Designing a helical minibinder against UniProt O43061

The target was the protein with UniProt accession O43061.

Target sequence: YNHSPEIQRSVYTLTGLAPSSKMAFVTMLTVRAANGENEVENTQQDWYYNSTRLLVHRLVKFKPTKSKYPVVVLAMKGIDQWKLDQLQEDGAIVKVVDPLYAHEVVDDVNDIALLDSRWSMMFTKLRVFEMYEYDRICFLDSDILPIKKMDKVFDVHQLSYSKDSVLFPPTLFYKPRRSIFWRRFTEEFAAYGLTRDDLYPYVFAAVSDPGMWHETPPPFKDYFNAGLFVFKPLKAHYKRLMALARFPKLYDNANMMEQSLLNFAYNSAGAFPWESLDWTFNGLWARKNDLPYLKAVHGKHWQPEGSLGYDEDTSKLWWDAFQEMQTYHDQQRNADLY

Starting minibinder sequence: SVSRLISEASLLLYLAAWLIRRAERLLKEGDFEEALEWLERALRWLQSALDLIREALELARQLGDEDLIQSAEQLIREAEDLLRKAEELIQDARQLAES

Here is the predicted structure of the unmutated complex.
Amino acid sequence: YNHSPEIQRSVYTLTGLAPSSKMAFVTMLTVRAANGENEVENTQQDWYYNSTRLLVHRLVKFKPTKSKYPVVVLAMKGIDQWKLDQLQEDGAIVKVVDPLYAHEVVDDVNDIALLDSRWSMMFTKLRVFEMYEYDRICFLDSDILPIKKMDKVFDVHQLSYSKDSVLFPPTLFYKPRRSIFWRRFTEEFAAYGLTRDDLYPYVFAAVSDPGMWHETPPPFKDYFNAGLFVFKPLKAHYKRLMALARFPKLYDNANMMEQSLLNFAYNSAGAFPWESLDWTFNGLWARKNDLPYLKAVHGKHWQPEGSLGYDEDTSKLWWDAFQEMQTYHDQQRNADLY
Amino acid sequence: SVSRLISEASLLLYLAAWLIRRAERLLKEGDFEEALEWLERALRWLQSALDLIREALELARQLGDEDLIQSAEQLIREAEDLLRKAEELIQDARQLAES
């Protein structure tokens, strides 16, 4: 039962279920500093590497959740080679990417000096929008754990704008049209010479982020979580994202960084509204009552102190999954000896 | 590599210690069967960690790297301390469950 409200359709046309021919799950593994970890307080554990291994295992090897589609790990340059080798042995396609530094993206270097250090490499996630070899990608943060089959996440729509030619209908954008940053973006982006056919049809779908909730199903909020999204890589949309990223004052008013950028770029009232996925694909703040419905749980459940407010049953489920992965690898190592 | 083995073993020790602390809370609450399940997992991870540390120690000795040797020997002591604690709690849990 889906309570997702209908996206406004006054200027947009659904063109039917998006064609699918070459699809992949993609996750990203960054250096530990890019995740905001304090290396002095954090011992030797690389939780994002370990959770990436678990995500790969669940999509590649674990029969109850495994996918028929490839799993790609975009690994930031600087990650130890033995971690990359291990992820390949686990069955992932590993692609090393250069970090995308804030000084390469943001127009005014003084805006960088005011940003959290996490912003210096936060834009590296945008590299996923350059993977044009795929017709459709499901991006997952590495702290997402599949607990049921995920492949139906690709059942999404193509969206098309019904008007003849508008790159950005300014009346549908947040009220930034008096912002000098919006004016500069608009003028510069218009010089790219992109046509309507470069921008439409497109695919972008994500799960609503209702914050911390306790109802099942959670209430809908017109703001999506960037930990899981499905899209078609399009050069014009990548150019648009990179052009918007230059002006953080347009989109980072909630300290959610790349999530703020994507919500701004695909705002439901703008030129490229997002499609709402079924909530069960991205279980945020999952509680015991959610678990029978969820296809994936999302959170840093490796935190043993429970300090992030995670439900104990959800945390136990994560630890059981981690133990199952370790058992699988132990059994494979013993089988290889004979 | 030695670095990979030490990193993986250190992770398993951390996770085992976490499981042991949680099992202690379960014992105080009277949940003996669940505590035993967590302790058995901890023992499995501790044994896997010890296997990795012993392999790392052998490689560190082949390299003649005294810092790596000392690191591996320290991890062995930590793993053995956790193993003794887990076995003690298992014995306690079995006695309490029978009374």

Every structure here was predicted, and every binding outcome was inferred from those predictions rather than measured.

Trial 1 made K28E+E34S+R44Q in the starting binder, which served as the initial working design. The variant was predicted to bind just as poorly. The mutations reversed a charge on helix 1 and removed two charged side chains from helix 2, but neither version could be placed reliably on the target, and they were dropped.

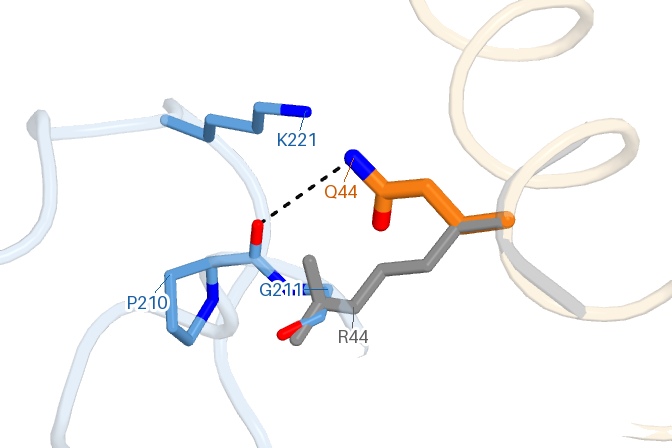
Binder mutation R44Q (old side chain gray, new one orange) with target P210, G211 and K221 (blue), the old binder overlaid on the new pose. Each close-up shows one of several predicted models, with close polar atoms joined by dashes; the discussion ignores those that don't recur across predictions.

Trial 2, W45L, left predicted binding equally poor. Exchanging a large aromatic ring on helix 2 for a smaller aliphatic group produced no dependable binding mode, so the binder kept W45.

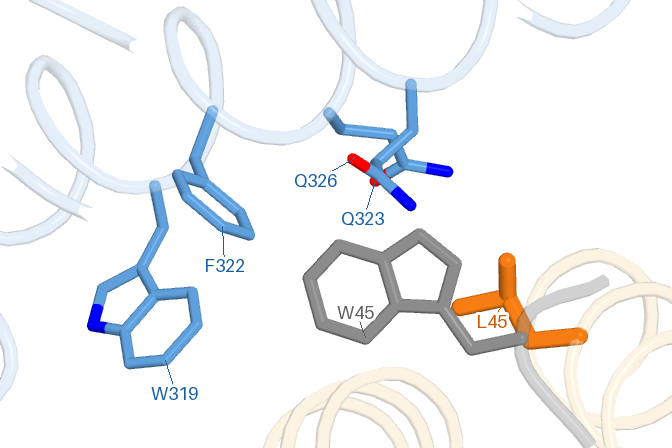
Binder mutation W45L with target W319, F322, Q323 and Q326.

Trial 3 combined E34S+W38E+W45Y and was predicted to bind no better than the working design. Helix 2 lost both tryptophans and had an acidic group relocated, yet the binder's position remained uncertain. None of these mutations was retained.

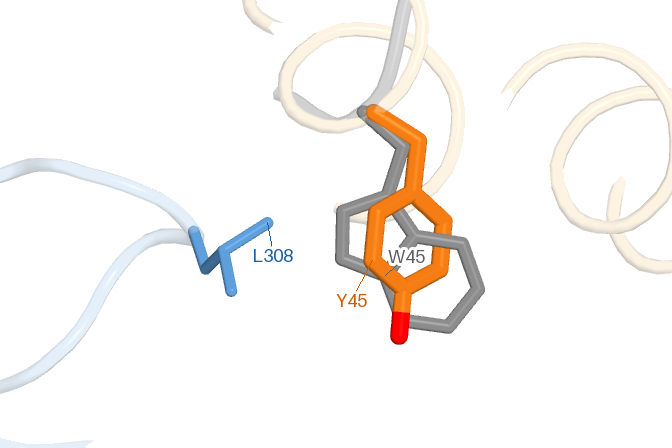
Binder mutation W45Y with target L308, the old binder overlaid on the new pose.

In trial 4, S71D+Q74E gave an equally poor prediction. Extra negative charge on helix 3 did not settle the binder at any site, and the starting sequence remained the working design.

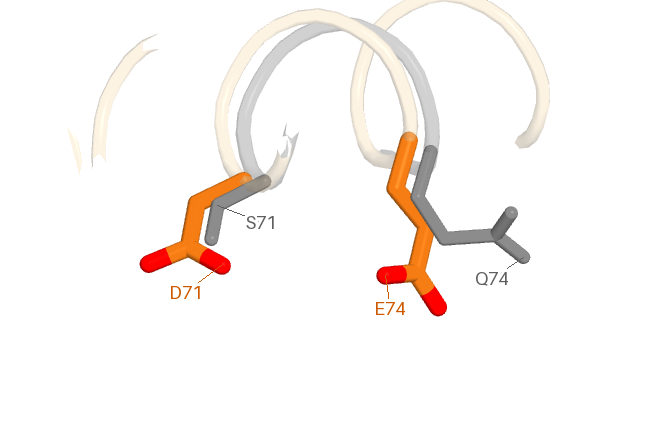
Binder mutations S71D+Q74E, with no target residue near enough to be drawn.

Trial 5 introduced E8S+A17Q, and this variant was predicted to bind better. On helix 1, an acidic side chain became small and neutral, while an alanine gave way to a longer, polar glutamine. The binder still lacked a reliable placement, so contacts could not explain the gain, nor could either mutation be credited alone. Both entered the working design.

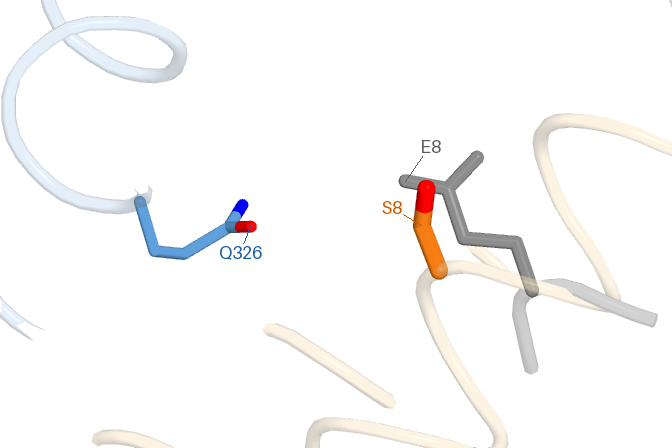
Binder mutation E8S with target Q326.

Trial 6, S3R+R4K+L11I+Y14F, was predicted to bind worse. It added a positive charge near the start of helix 1, swapped one basic residue for another, moved the branch point of side chain 11 and removed the hydroxyl at position 14. Neither complex was certain enough to reveal a cause, and the set was discarded.

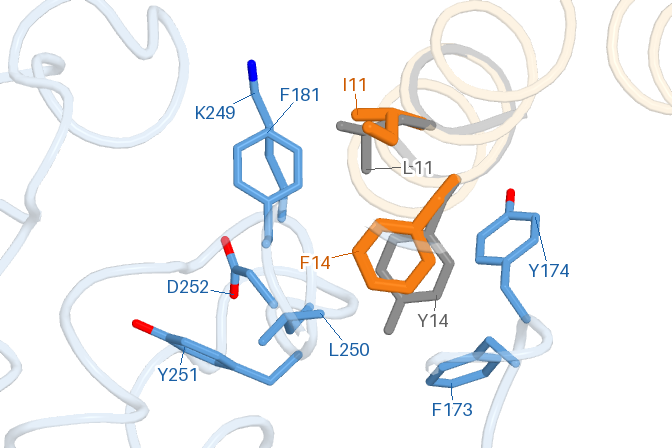
Binder mutations L11I+Y14F with target residues including F173, Y174, F181 and Y251, the old binder overlaid on the new pose.

Trial 7 applied only L11I+Y14F, which also made predicted binding worse. The loss therefore did not require the mutations at binder positions 3 and 4, although there were no trustworthy contacts to account for it. The working design stayed as it was.

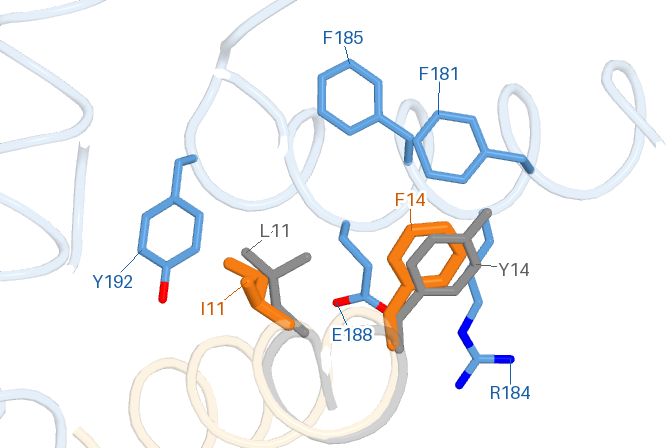
Binder mutations L11I+Y14F with target F181, R184, F185, E188 and Y192, the old binder overlaid on the new pose.

With S8E+Q17A+W45Y, trial 8 was predicted to bind worse and was set aside. This amounted to the starting sequence with tyrosine at position 45, and its placement was again unresolved. Undoing trial 5 plausibly explained the decline, though W45Y was not tested alone.

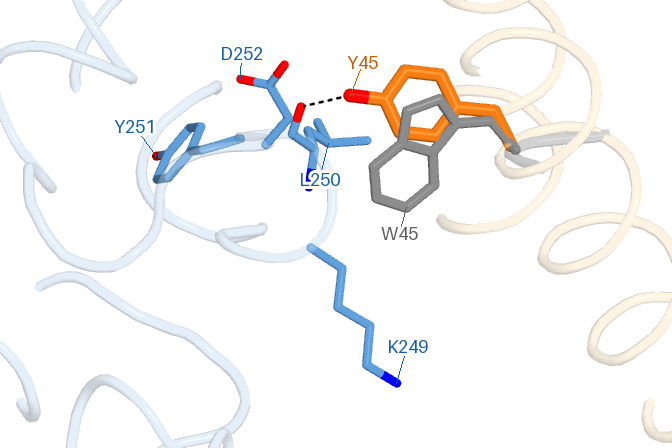
Binder mutation W45Y with target K249, L250, Y251 and D252, the old binder overlaid on the new pose.

Trial 9 tested S8E+L11I+Y14F, which was predicted to bind about as well as the working design and did not replace it. It differed from trial 7 only in restoring binder E8, so glutamate appeared to offset the cost of the other two mutations. The modelled complex was too uncertain to show how.

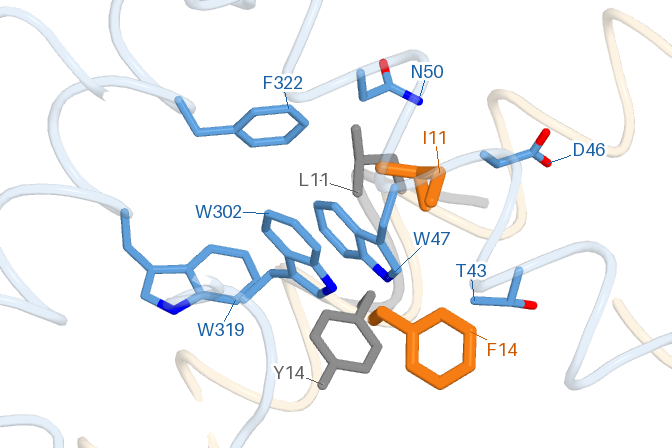
Binder mutations L11I+Y14F with target residues including W47, N50, W319 and F322.

Trial 10 made S3R+R4K+S8E+L11I+Y14F, and the result was predicted to bind far better. The binder now occupied a well-defined site. Its I11 packed against target W47, N50 and F322, and its F14 lay against target Q45 and W47, pairing nonpolar side chains with a largely aromatic patch. Binder K4 rested on target W82 and hydrogen-bonded to target Q86, a role suited to lysine's hydrocarbon stem and charged tip. Binder R3 only grazed target T43 and W82, as binder E8 did target Q86.

The gain seemed to depend on the combination, since neither the set without S8E (trial 6) nor the set without S3R+R4K (trial 9) had helped. The faint contact of E8 did not explain its effect; lying about one turn from K4, it may have steadied the helix through charge pairing. All five mutations were carried into the working design.

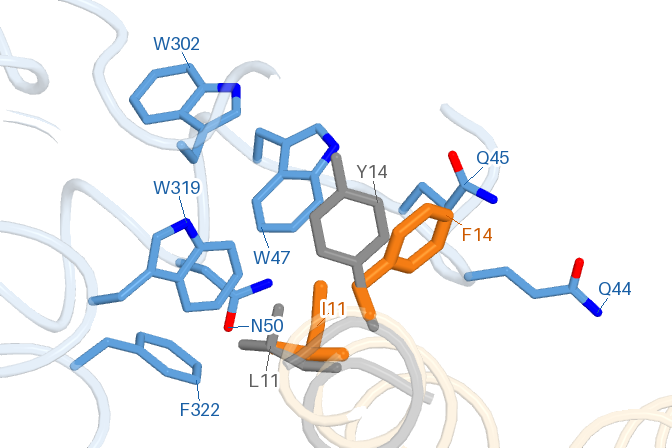
Binder mutations L11I+Y14F with target Q44, Q45, W47, N50, W302, W319 and F322.

In trial 11, R41Y yielded a design predicted to bind far worse. Binder R41, on helix 2, had only brushed target D320 and Q323, yet with tyrosine there the binder lost its reliable placement. Such marginal contacts did not account for so large a loss. Arginine may have supplied longer-range attraction to the acidic D320 or supported the binder's own fold. The working design kept R41.

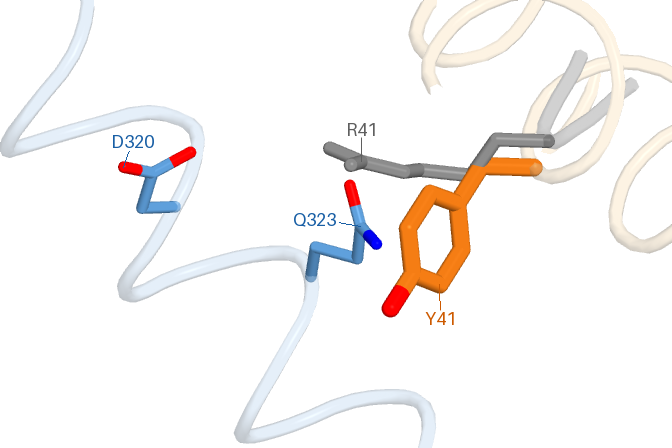
Binder mutation R41Y with target D320 and Q323.

Trial 12, W38E, was predicted to bind far better and became the working design. The tryptophan on helix 2 had packed against target K316, whereas glutamate scarcely reached it. Elsewhere, binder W18 gained packing on target S315, and binder R22 came close to the like-charged target K316. Removing the bulky ring may have let helix 1 seat more snugly, and a negative charge may have eased the repulsion between those basic residues, although E38 formed no salt bridge to the target. The same mutation had brought no gain within trial 3, suggesting that its value depended on the rest of the sequence.

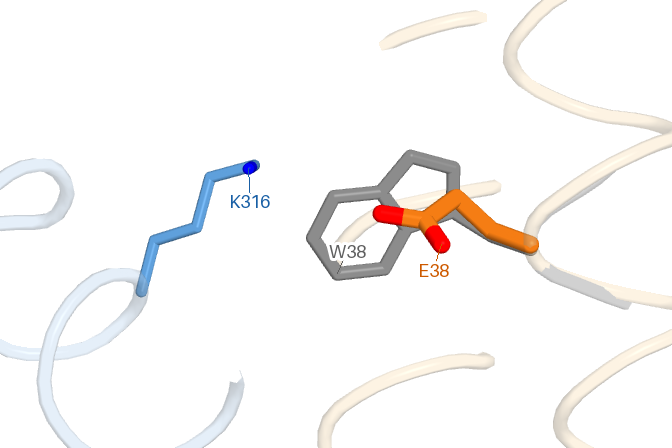
Binder mutation W38E with target K316.

Trial 13 tried R25H+E38W, and predicted binding became far worse. Binder R25, on helix 1, had formed salt bridges with target E305 and E312; the shorter, mostly neutral histidine made only glancing contact with E312. Binder W38 again pressed on target K316. Packing also shifted along helix 1: binder I6 and S7 gained target T43, F14 traded target Q45 for Q44, I11 lost target W319, and L15 lost target F322. The missing salt bridges probably hurt, but reversing trial 12 could itself have explained a large drop. Neither mutation was kept.

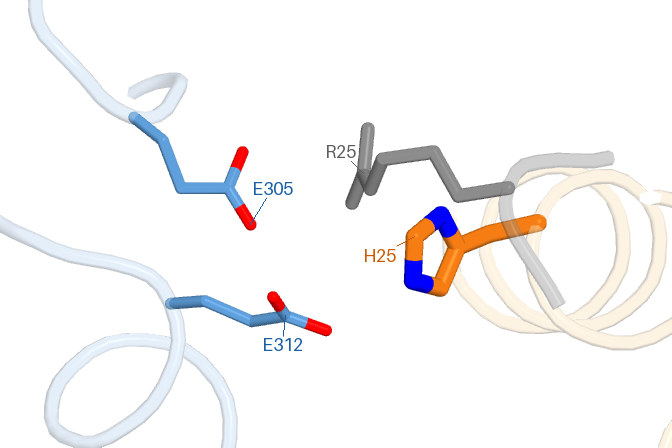
Binder mutation R25H with target E305 and E312.

Trial 14, I11T, left predicted binding about the same. Binder I11 had by then packed against target W47, N50, W319 and F322. Threonine, also beta-branched but smaller and polar, kept the packing on W47 and F322 and hydrogen-bonded to N50. Binder S7 gained a hydrogen bond to the backbone of target Q44, and binder S10 gained hydrogen bonds to target Q45, while binder L15 lost its packing on target F322. New polar bonds apparently balanced the lost packing, and the working design retained I11.

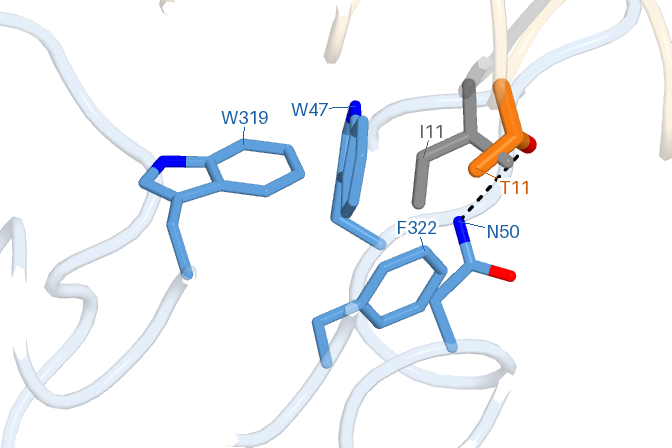
Binder mutation I11T with target W47, N50, W319 and F322.

The best design overall came from trial 12. It differed from the start by S3R+R4K+L11I+Y14F+A17Q+W38E and was predicted to bind far better, with a confidently modelled interface.

Final sequence: SVRKLISEASILLFLAQWLIRRAERLLKEGDFEEALEELERALRWLQSALDLIREALELARQLGDEDLIQSAEQLIREAEDLLRKAEELIQDARQLAES

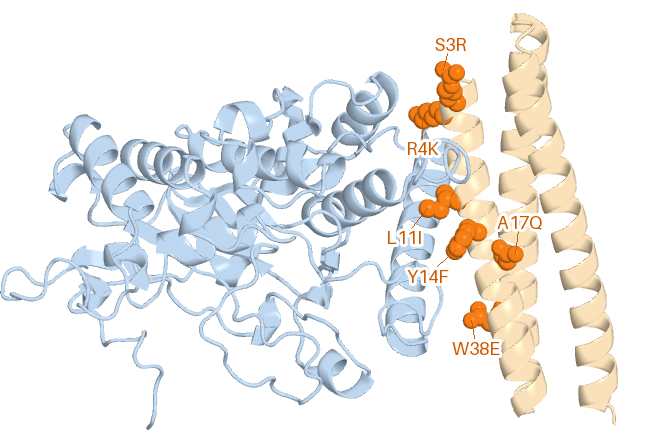
The whole final complex, with the target pale blue, the binder pale orange and side chains that differ from the start as orange spheres.

The predictions favored an interface carried mainly by binder helix 1. Its middle set I11, F14, L15 and W18 against the aromatic surface formed by target W47, W319 and F322. Nonpolar side chains suited this patch, though position 11 also accepted a hydrogen-bonding threonine. Long basic side chains suited the ends: binder K4 met target W82 and Q86, R22 formed a salt bridge with target E312, and R25 bridged to target E305 and E312. Supporting contacts came from binder I6, S10 and L75 at target Q44, binder S7 at target W82, and binder W45 at target Q323 and Q326.

The predictions also favored keeping binder R3, K4 and E8 together with I11 and F14, along with glutamate at position 38 and arginine at 41, even though several of these hardly met the target. They disfavored a bulky tryptophan at 38 beside target K316, alone or with histidine at 25, and tyrosine at 41.